# Side-chain swaps in a nanobody against an RCK C-terminal domain-containing protein

Our target was an RCK C-terminal domain-containing protein from Actinoplanes, possibly just one domain of it. The site consisted of a short helical stretch, the loop following it and part of another loop.

Here is the target: MTWLEFALLHADEPCTVRVQTPGSGTVPVGPCVIAHRETGTTVLCPPDTEAPPGTRIILPAGETVEVVGAHHLDPAGTRLPEHRQFDVVR

And here is the starting binder, a 122-residue nanobody: EVQLVESGGGLVQPGGSLRLSCAASGFTFGRYGMGWFRQAPGQEREFVAWIFRDGDTTYYSDSAKGRFTISRDNAKNTVYLQMNSLKPEDTGVYFCAKRDRDSSTRRYFPSWGQGTQVTVSS

Predicted structure:
């Protein structure tokens, strides 16, 4: 099962975010899942998503966040398909 | 009761086009995202296309991008899949899907139609 299939069929609130590009524009990225944790917010995205630390992401409600950590996760030892996880701050 | 009834499948030559329809009943159609999956013999069901309830947000598999278009008509409670530039690899049974939630586990799962056969062969 791909990330796209998991997010669309099984995730609580799949959404589209906008990810800052080089220059001044943004591109839509999705389906994503926003997870709130005790230590902060993470954005789970398709496995080909590029958002290095310092990249801004616009969440569906319009709030802008900044990437402070980027991780590529695979299904080995996890419950989730291959995806990227971004740790973000306000 | 949720019912999803697919139609529009058939036999077509490579490079041809088909338009699939999924007639939906038994739920509030405009509140739910919907999509299409397909299954070839001996293979697992695979994602093709998805459309959100807003009618504007869509997702496609890599194999469908640029060739297939999903759309919906809320007045007719129907979702469509326009398939162009068909290839033999597109052969399979095409299923309409709707998100459901299992109340006992609180997990989201798809509800499926019965499927419509698409065969792309010379």
């Amino acid at each position: 099962m791909t990330w796209l299939e998991f997010a669309l069929l099984h995730a609580d609130e799949p959404c589209t975010v906008r990810v800052q590009t080089p220059g001044s524009g943004t591109v839509p990225v999705g389906p994503c899942v926003i997870a709130h944790r005790e230590t902060g917010t993470t954005v789970l995205c398709p496995p080909d998503t590029e958002a290095p630390p310092g990249t801004r992401i616009i969440l569906p409600a319009g709030e802008t966040v900044e990437v402070v950590g980027a991780h590529h996760l695979d299904p080995a030892g996890t419950r989730l398909p291959e995806h990227r996880q971004f740790d973000v701050v306000r | 009761e949720v019912q999803l009834v697919e139609s529009g499948g058939g036999l077509v030559q490579p490079g041809g086009s088909l338009r699939l329809s999924c007639a939906a009943s038994g739920f509030t159609f405009g509140r739910y995202g919907m999509g299409w999956f397909r299954q070839a013999p001996g293979q697992e069901r695979e994602f093709v296309a998805w459309i959100f309830r807003d009618g504007d947000t869509t997702y496609y598999s890599d194999s469908a991008k640029g060739r297939f278009t999903i759309s919906r008509d809320n007045a007719k409670n129907t979702v469509y899949l326009q398939m162009n530039s068909l290839k033999p690899e597109d052969t399979g049974v095409y299923f309409c899907a709707k998100r459901d939630r299992d109340s006992s586990t609180r997990r989201y799962f798809p509800s499926w139609g019965q499927g419509t056969q698409v065969t792309v062969s010379s």

Every structure and every change in binding came from computer predictions of the interface, and none was measured.

On the target, the helical part ran from Leu4 to His10 and the loop from Ala11 to Thr16, with Gly30 and Pro31 completing the site. The binder met it with framework residues Phe37 and Phe47, with Trp50, Phe52 and Tyr59 in CDR2, and with Arg99, Tyr108 and Pro110 in CDR3. Each variant was built on, and compared with, the best design so far, which I'll call the parent.

## W50I + Y108Q

According to the prediction, W50I + Y108Q made the binder far worse at holding the target. Trp50 had rested against the target's Leu8 and Leu9, while Tyr108 lay against its His10 and Asp12, with a backbone hydrogen bond to His10. The variant could not be placed reliably. Losing broad aromatic surfaces probably mattered, but we cannot divide the blame.

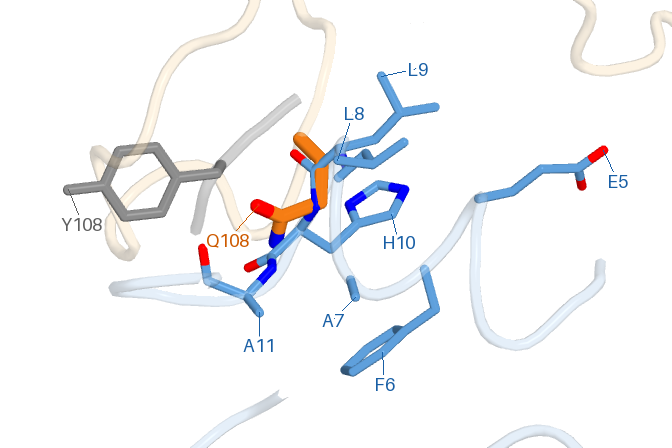
Y108Q, overlaid on the parent's pose near target Leu8, Leu9 and His10, with the old side chain gray, the new one orange and the target's residues blue. Here and below, any dashes link polar atoms that lie close in one sampled model; some don't hold up in repeat predictions, and the text doesn't count them.

## F52L + Y59R

With F52L + Y59R, the binder was expected to bind far less avidly. In CDR2, Phe52 had covered target Leu8 and Pro14, and Tyr59 had met target Leu8, Gly30 and Pro31 while hydrogen-bonding to Thr16. No convincing complex emerged. A charged arginine may have suited that mostly nonpolar patch poorly, though either swap could have been responsible.

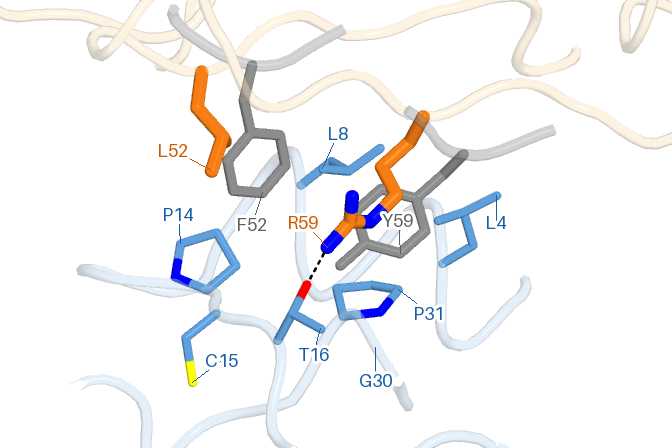
F52L and Y59R beside target Leu8, Pro14, Thr16, Gly30 and Pro31.

## W50Y + F52W

The W50Y + F52W change badly hurt predicted binding. The original rings had shared the target's Leu8, with Trp50 also reaching its Leu9 and Phe52 its Pro14. Both replacements were aromatic, yet the model found no dependable arrangement, which suggests that ring size and shape mattered too.

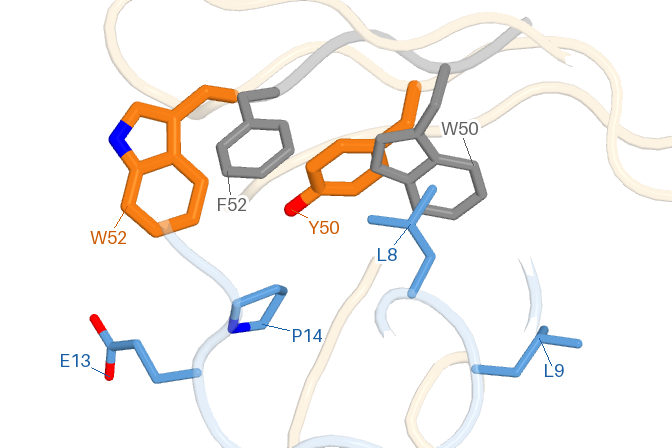
W50Y and F52W with target Leu8, Leu9, Glu13 and Pro14.

## G33D + D56I

Against the parent, G33D + D56I came out stronger in the model. Neither position 33 in CDR1 nor position 56 in CDR2 made lasting contact with the target, before or after. Elsewhere, the binder's Arg99 gained a hydrogen bond to the backbone of target Leu9 and stopped pressing against Leu8 and Leu9. The benefit may have been indirect, but the contacts don't settle it. Both swaps were carried forward.

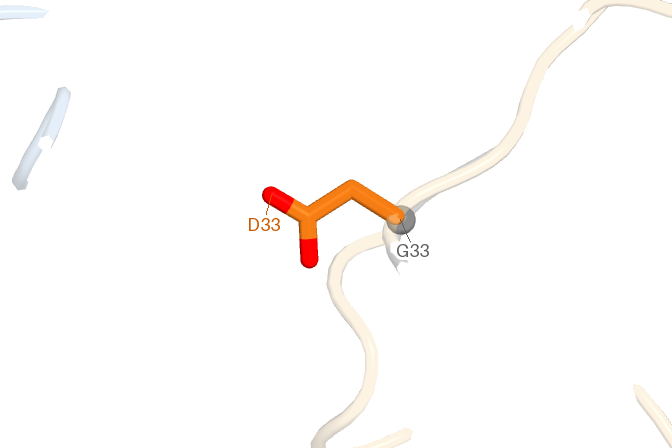
G33D, with no target residue near enough to be drawn.

## F52L + T57N

By the prediction, F52L + T57N left the binder about as good at holding the target. Leu52 only grazed target Leu8 and Pro14, where the phenyl ring had sat snugly. Nearby in CDR2, Asn57 hydrogen-bonded to target Thr16, which threonine had merely brushed. The binder's Arg99 also traded its hydrogen bond to target Leu9 for packing, and left Pro14. Gains and losses may have cancelled, and the parent stayed.

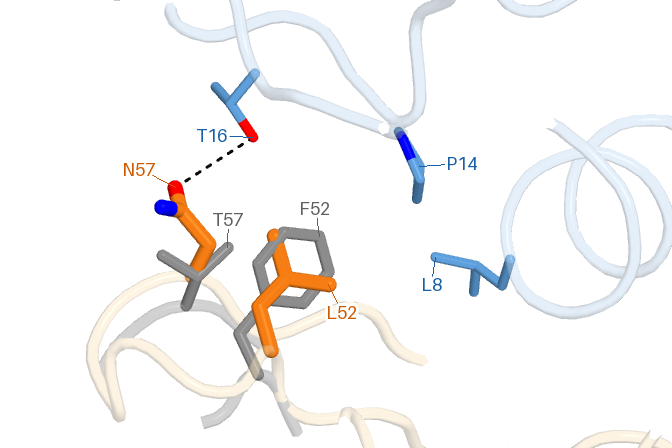
F52L and T57N near target Leu8, Pro14 and Thr16.

## W50M + R99Y

With W50M + R99Y, the modelled binder bound much less avidly. Arg99 had hydrogen-bonded to the target's backbone at Leu8, Leu9 and Ala11 and leaned on its Pro14. Tyrosine cannot offer arginine's spread of hydrogen-bond donors, and methionine lacks the flat face that Trp50 had presented to the target's leucines. Either loss could explain why no trustworthy pose was found.

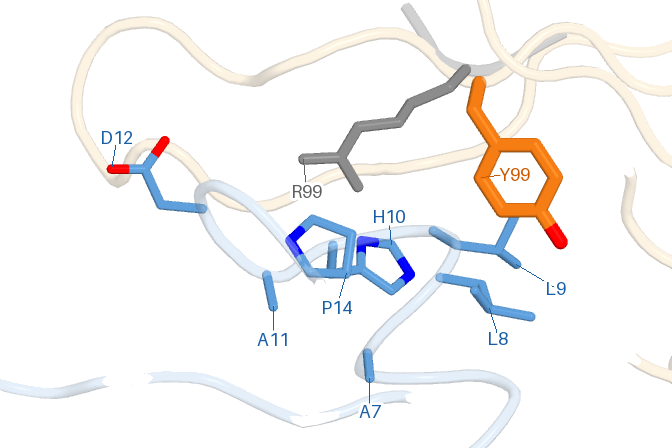
R99Y, overlaid on the parent's pose beside target Leu8, Leu9, Ala11 and Pro14.

## F52L

The F52L change, now on its own, sharply hurt computed binding. Leucine kept no steady hold on target Leu8 or Pro14, and the binder's Arg99 lost both its contact with Pro14 and its hydrogen bond to target Leu9. In this parent, with nothing else altered, the smaller side chain apparently could not stand in for the ring.

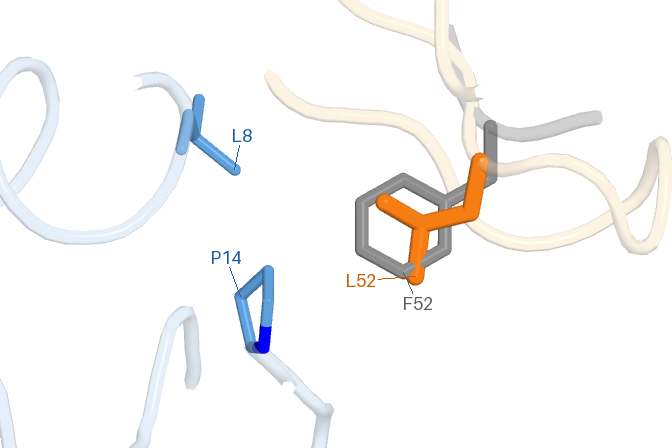
F52L with target Leu8 and Pro14.

## T57S + Y59V

Compared with the parent, T57S + Y59V was predicted to be roughly equivalent. Ser57 skimmed target Thr16 as threonine had. Val59 still met target Gly30 and Pro31, but gave up Leu8 and the hydrogen bond to Thr16. The binder's Phe47 also lost target Glu5, while its Phe52 picked up target Cys15 and Thr16, perhaps in compensation. Neither swap was kept.

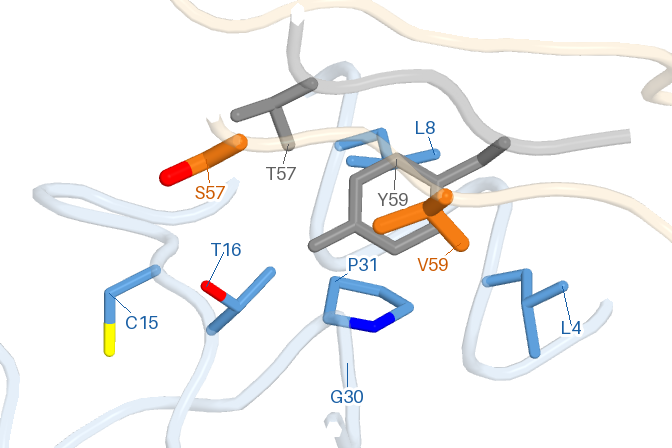
T57S and Y59V near target Leu8, Thr16, Gly30 and Pro31.

## W50P + Y108D

According to the model, W50P + Y108D left the binder far less able to hold the target. Trp50 had covered target Leu8 and Leu9, and Tyr108 had packed and hydrogen-bonded at target His10 and Asp12. The variant had no reliable placement. Proline may have distorted the binder's strand, and aspartate may have been repelled by Asp12.

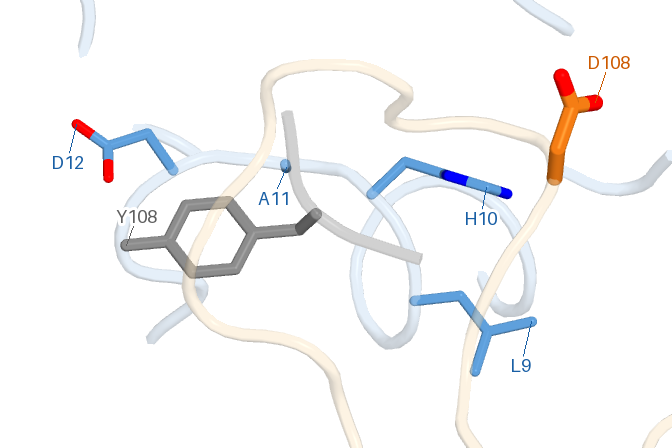
Y108D, overlaid on the parent's pose beside target Leu9, His10, Ala11 and Asp12.

## F52L + F109Y

With F52L + F109Y, the prediction was for less avid binding. Leu52 again failed to keep the ring's contacts with target Leu8 and Pro14. In CDR3, Tyr109 stayed at the fringe of target Leu9 and His10, just like the phenylalanine. The binder's Arg99 exchanged a hydrogen bond to the target's backbone at Leu9 for one at Asp12. Given its result alone, F52L was the likelier cause.

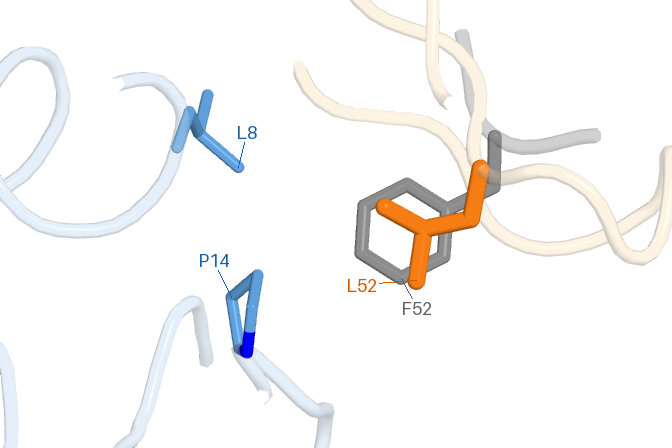
F52L beside target Leu8 and Pro14.

## P110N

The P110N change severely hurt modelled binding. Pro110, in CDR3, had nestled against target Leu9, and with asparagine there the complex could not be modelled with confidence. A polar amide was plausibly a poor partner for that leucine, and it may also have altered the loop's shape.

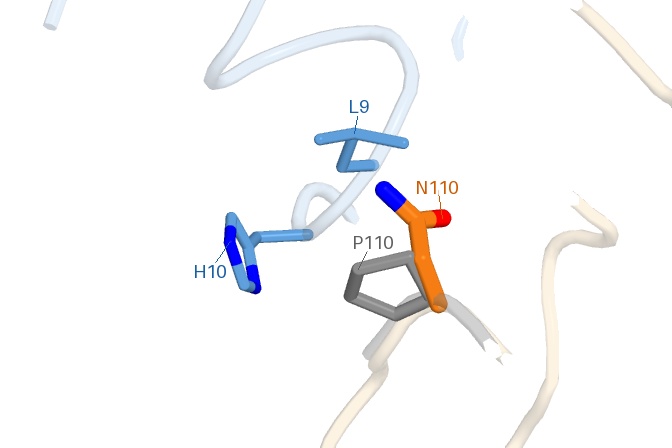
P110N, overlaid on the parent's pose near target Leu9 and His10.

## F52L + P110V

Set against the parent, F52L + P110V was computed to be far stronger. Val110 kept proline's contact with target Leu9, while Leu52 lost target Leu8 and only brushed Pro14. The binder's Tyr59 gained a hydrogen bond to the backbone of target Thr16, and its Arg99 gained one to the backbone of target Asp12 and shifted its packing from Pro14 to Leu9. In the framework, Phe37 lost target Leu9 and Phe47 its backbone hydrogen bond to target Glu5.

Remember that F52L alone had fared far worse on this same parent. Valine therefore made the difference alongside Leu52, perhaps by staying hydrophobic while letting CDR3 settle differently. This variant became the parent.

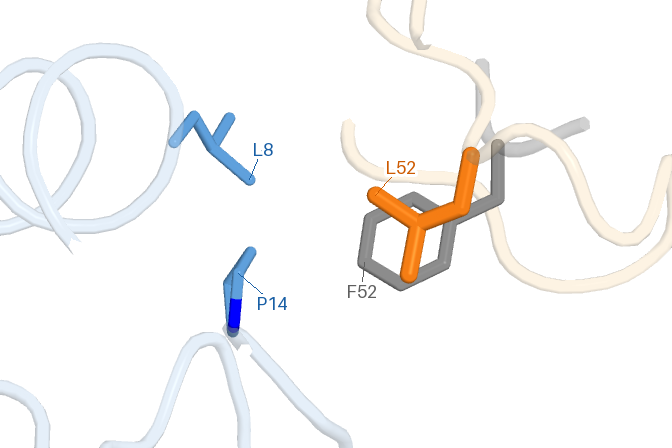
F52L shown against target Leu8 and Pro14.

## T57N

According to the prediction, T57N made the binder better at holding the target. Asparagine, like threonine, only just reached target Thr16, without the hydrogen bond we saw earlier. The binder's Leu52, however, now sat firmly against target Pro14, so the swap may have helped by adjusting CDR2. It was carried forward.

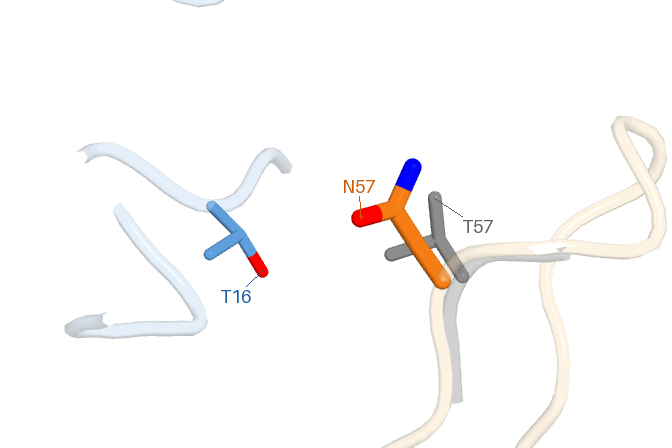
T57N next to target Thr16.

## R99A + S104Y

With R99A + S104Y, the binder was predicted to bind far less avidly. Arg99 had hydrogen-bonded to the target's backbone at Leu8, Leu9, Ala11 and Asp12, and alanine kept none of this. Position 104 in CDR3 had no stable contact either way. The end of a helix exposes carbonyl oxygens that suit a positively charged donor, so I suspect the lost arginine, although that swap was not isolated.

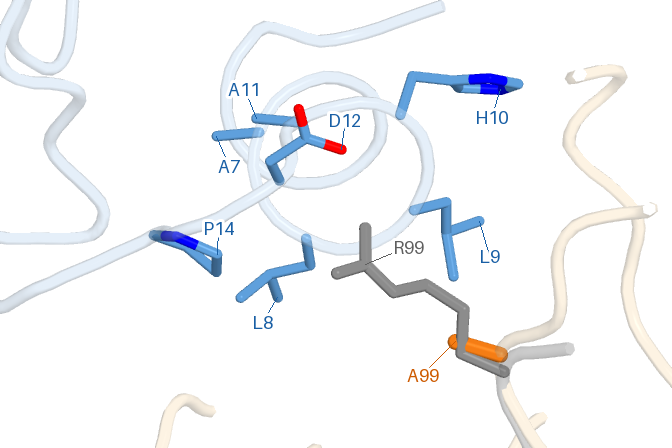
R99A with target Leu8, Leu9, Ala11 and Asp12.

## N57S + R101H

The N57S + R101H change hurt binding in the model. Serine lost asparagine's light touch on target Thr16. In CDR3, Arg101 had formed a salt bridge with target Asp12, whereas the shorter, mostly uncharged histidine made no lasting contact. This pair alone could not tell us which loss mattered.

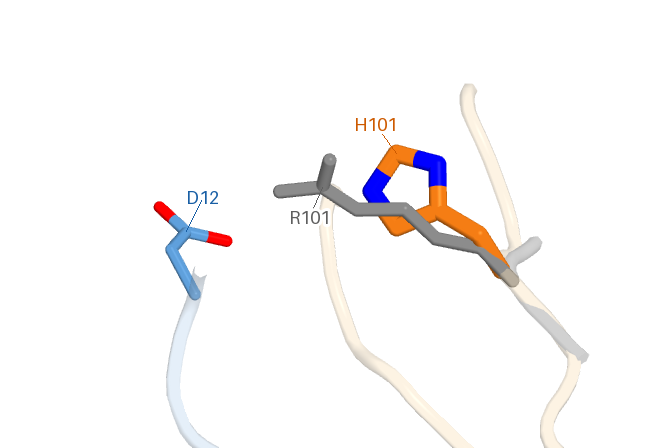
R101H beside target Asp12.

## R99K

Versus the parent, R99K was about equivalent in predicted binding. Lysine still lay against target Leu9 and hydrogen-bonded to the target's backbone at Leu8 and Ala11, though no longer at Leu9 or Asp12. A long, positively charged donor seemed to be enough. The parent kept its arginine.

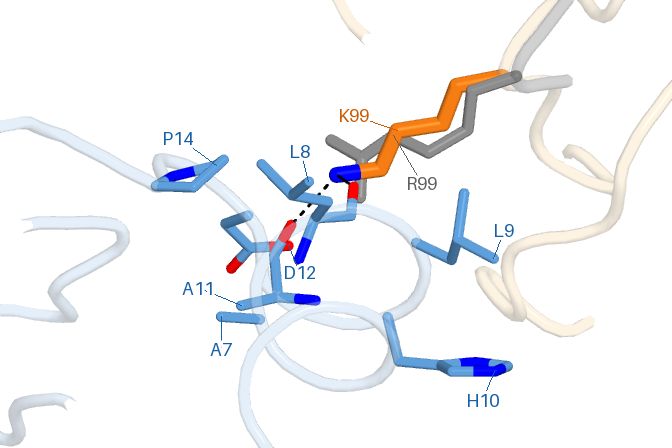
R99K among target Leu8, Leu9, Ala11 and Asp12.

## R101Y

By the model's estimate, R101Y made the binder no better or worse at holding the target. The salt bridge to target Asp12 disappeared, and tyrosine put no steady contact in its place. So the bridge looked dispensable, and the earlier setback with N57S + R101H may have come from position 57 or from histidine itself. The parent was unchanged.

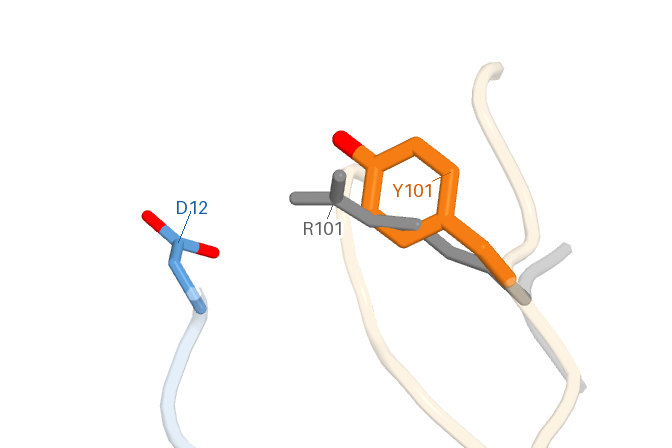
R101Y near target Asp12.

## W50V + V110Y

With W50V + V110Y, the binder was expected to bind less avidly. Val50 reached target Leu8 but, unlike tryptophan, missed Leu9. Tyr110 kept valine's contact with that leucine, and the binder's Tyr108 joined it, while its Arg99 lost packing there and the hydrogen bond to target Asp12. Moving bulk from CDR2 to CDR3 may have disturbed the fit around Leu9.

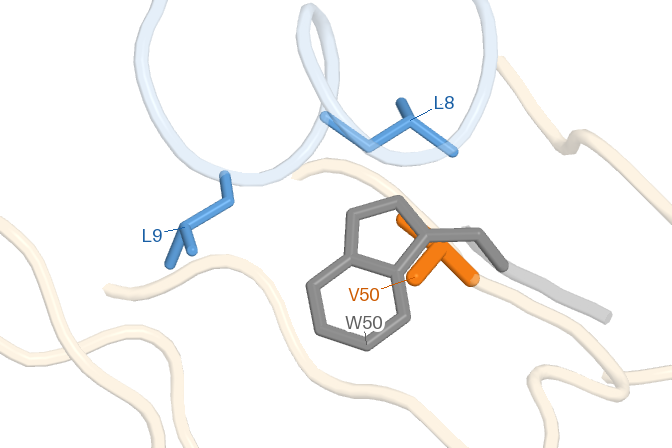
W50V with target Leu8 and Leu9.

## N57T + S103Y

The N57T + S103Y change hurt predicted binding. Position 57 grazed target Thr16 before and after, and position 103 in CDR3 never engaged the target steadily, so the contacts offered no explanation. The result did fit with undoing the earlier gain from T57N, though Tyr103 may have contributed. The parent stayed.

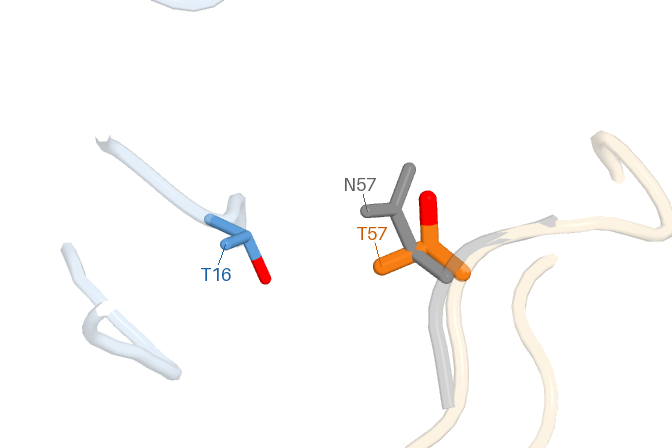
N57T beside target Thr16.

## G33D + F52L + D56I + T57N + P110V

The best design overall carried these five swaps. It was predicted to bind far better than the starting nanobody, and its interface was modelled with confidence.

Here is its sequence: EVQLVESGGGLVQPGGSLRLSCAASGFTFGRYDMGWFRQAPGQEREFVAWILRDGINTYYSDSAKGRFTISRDNAKNTVYLQMNSLKPEDTGVYFCAKRDRDSSTRRYFVSWGQGTQVTVSS

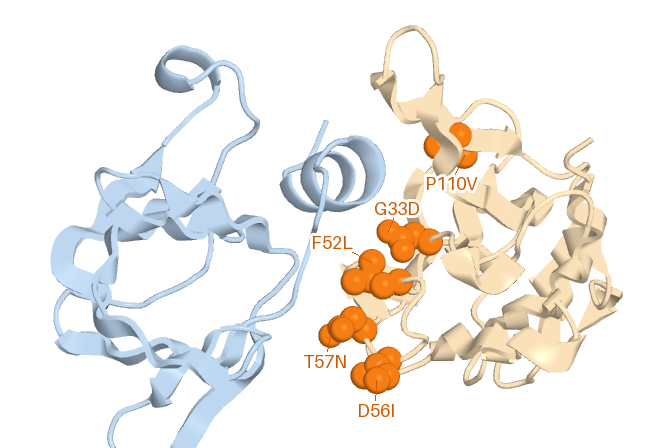
The whole final complex, with the target pale blue, the binder pale orange and the side chains changed from the start as orange spheres.

So what does this target want from a binder? First, the predictions favored hydrophobic cover for its helix: binder Phe47 over target Leu4 and Leu8, binder Trp50 over Leu8 and Leu9, and a compact nonpolar side chain at 110, best of all valine, against Leu9. Second, they favored a long, positive donor at binder position 99, arginine or lysine, for the target's backbone where helix turns into loop.

Around that core, binder Tyr108 lay against target His10 and Asp12, and binder Tyr59 spanned target Thr16, Gly30 and Pro31, although valine was tolerated there alongside Ser57. Asparagine was preferred at binder position 57 in the final setting. Position 52, facing target Pro14, depended on context, since leucine was costly alone but did well with Val110. The binder's Asp33 and Ile56 helped as a pair without steady contact. Salt bridges joined binder Arg53 to target Glu13 and binder Arg101 to target Asp12, but the first went untested and the second appeared optional.

The predictions argued against asparagine at 110, and against replacing Trp50 or Tyr108 or removing the positive charge at 99, although the evidence at those last three positions came only from paired swaps.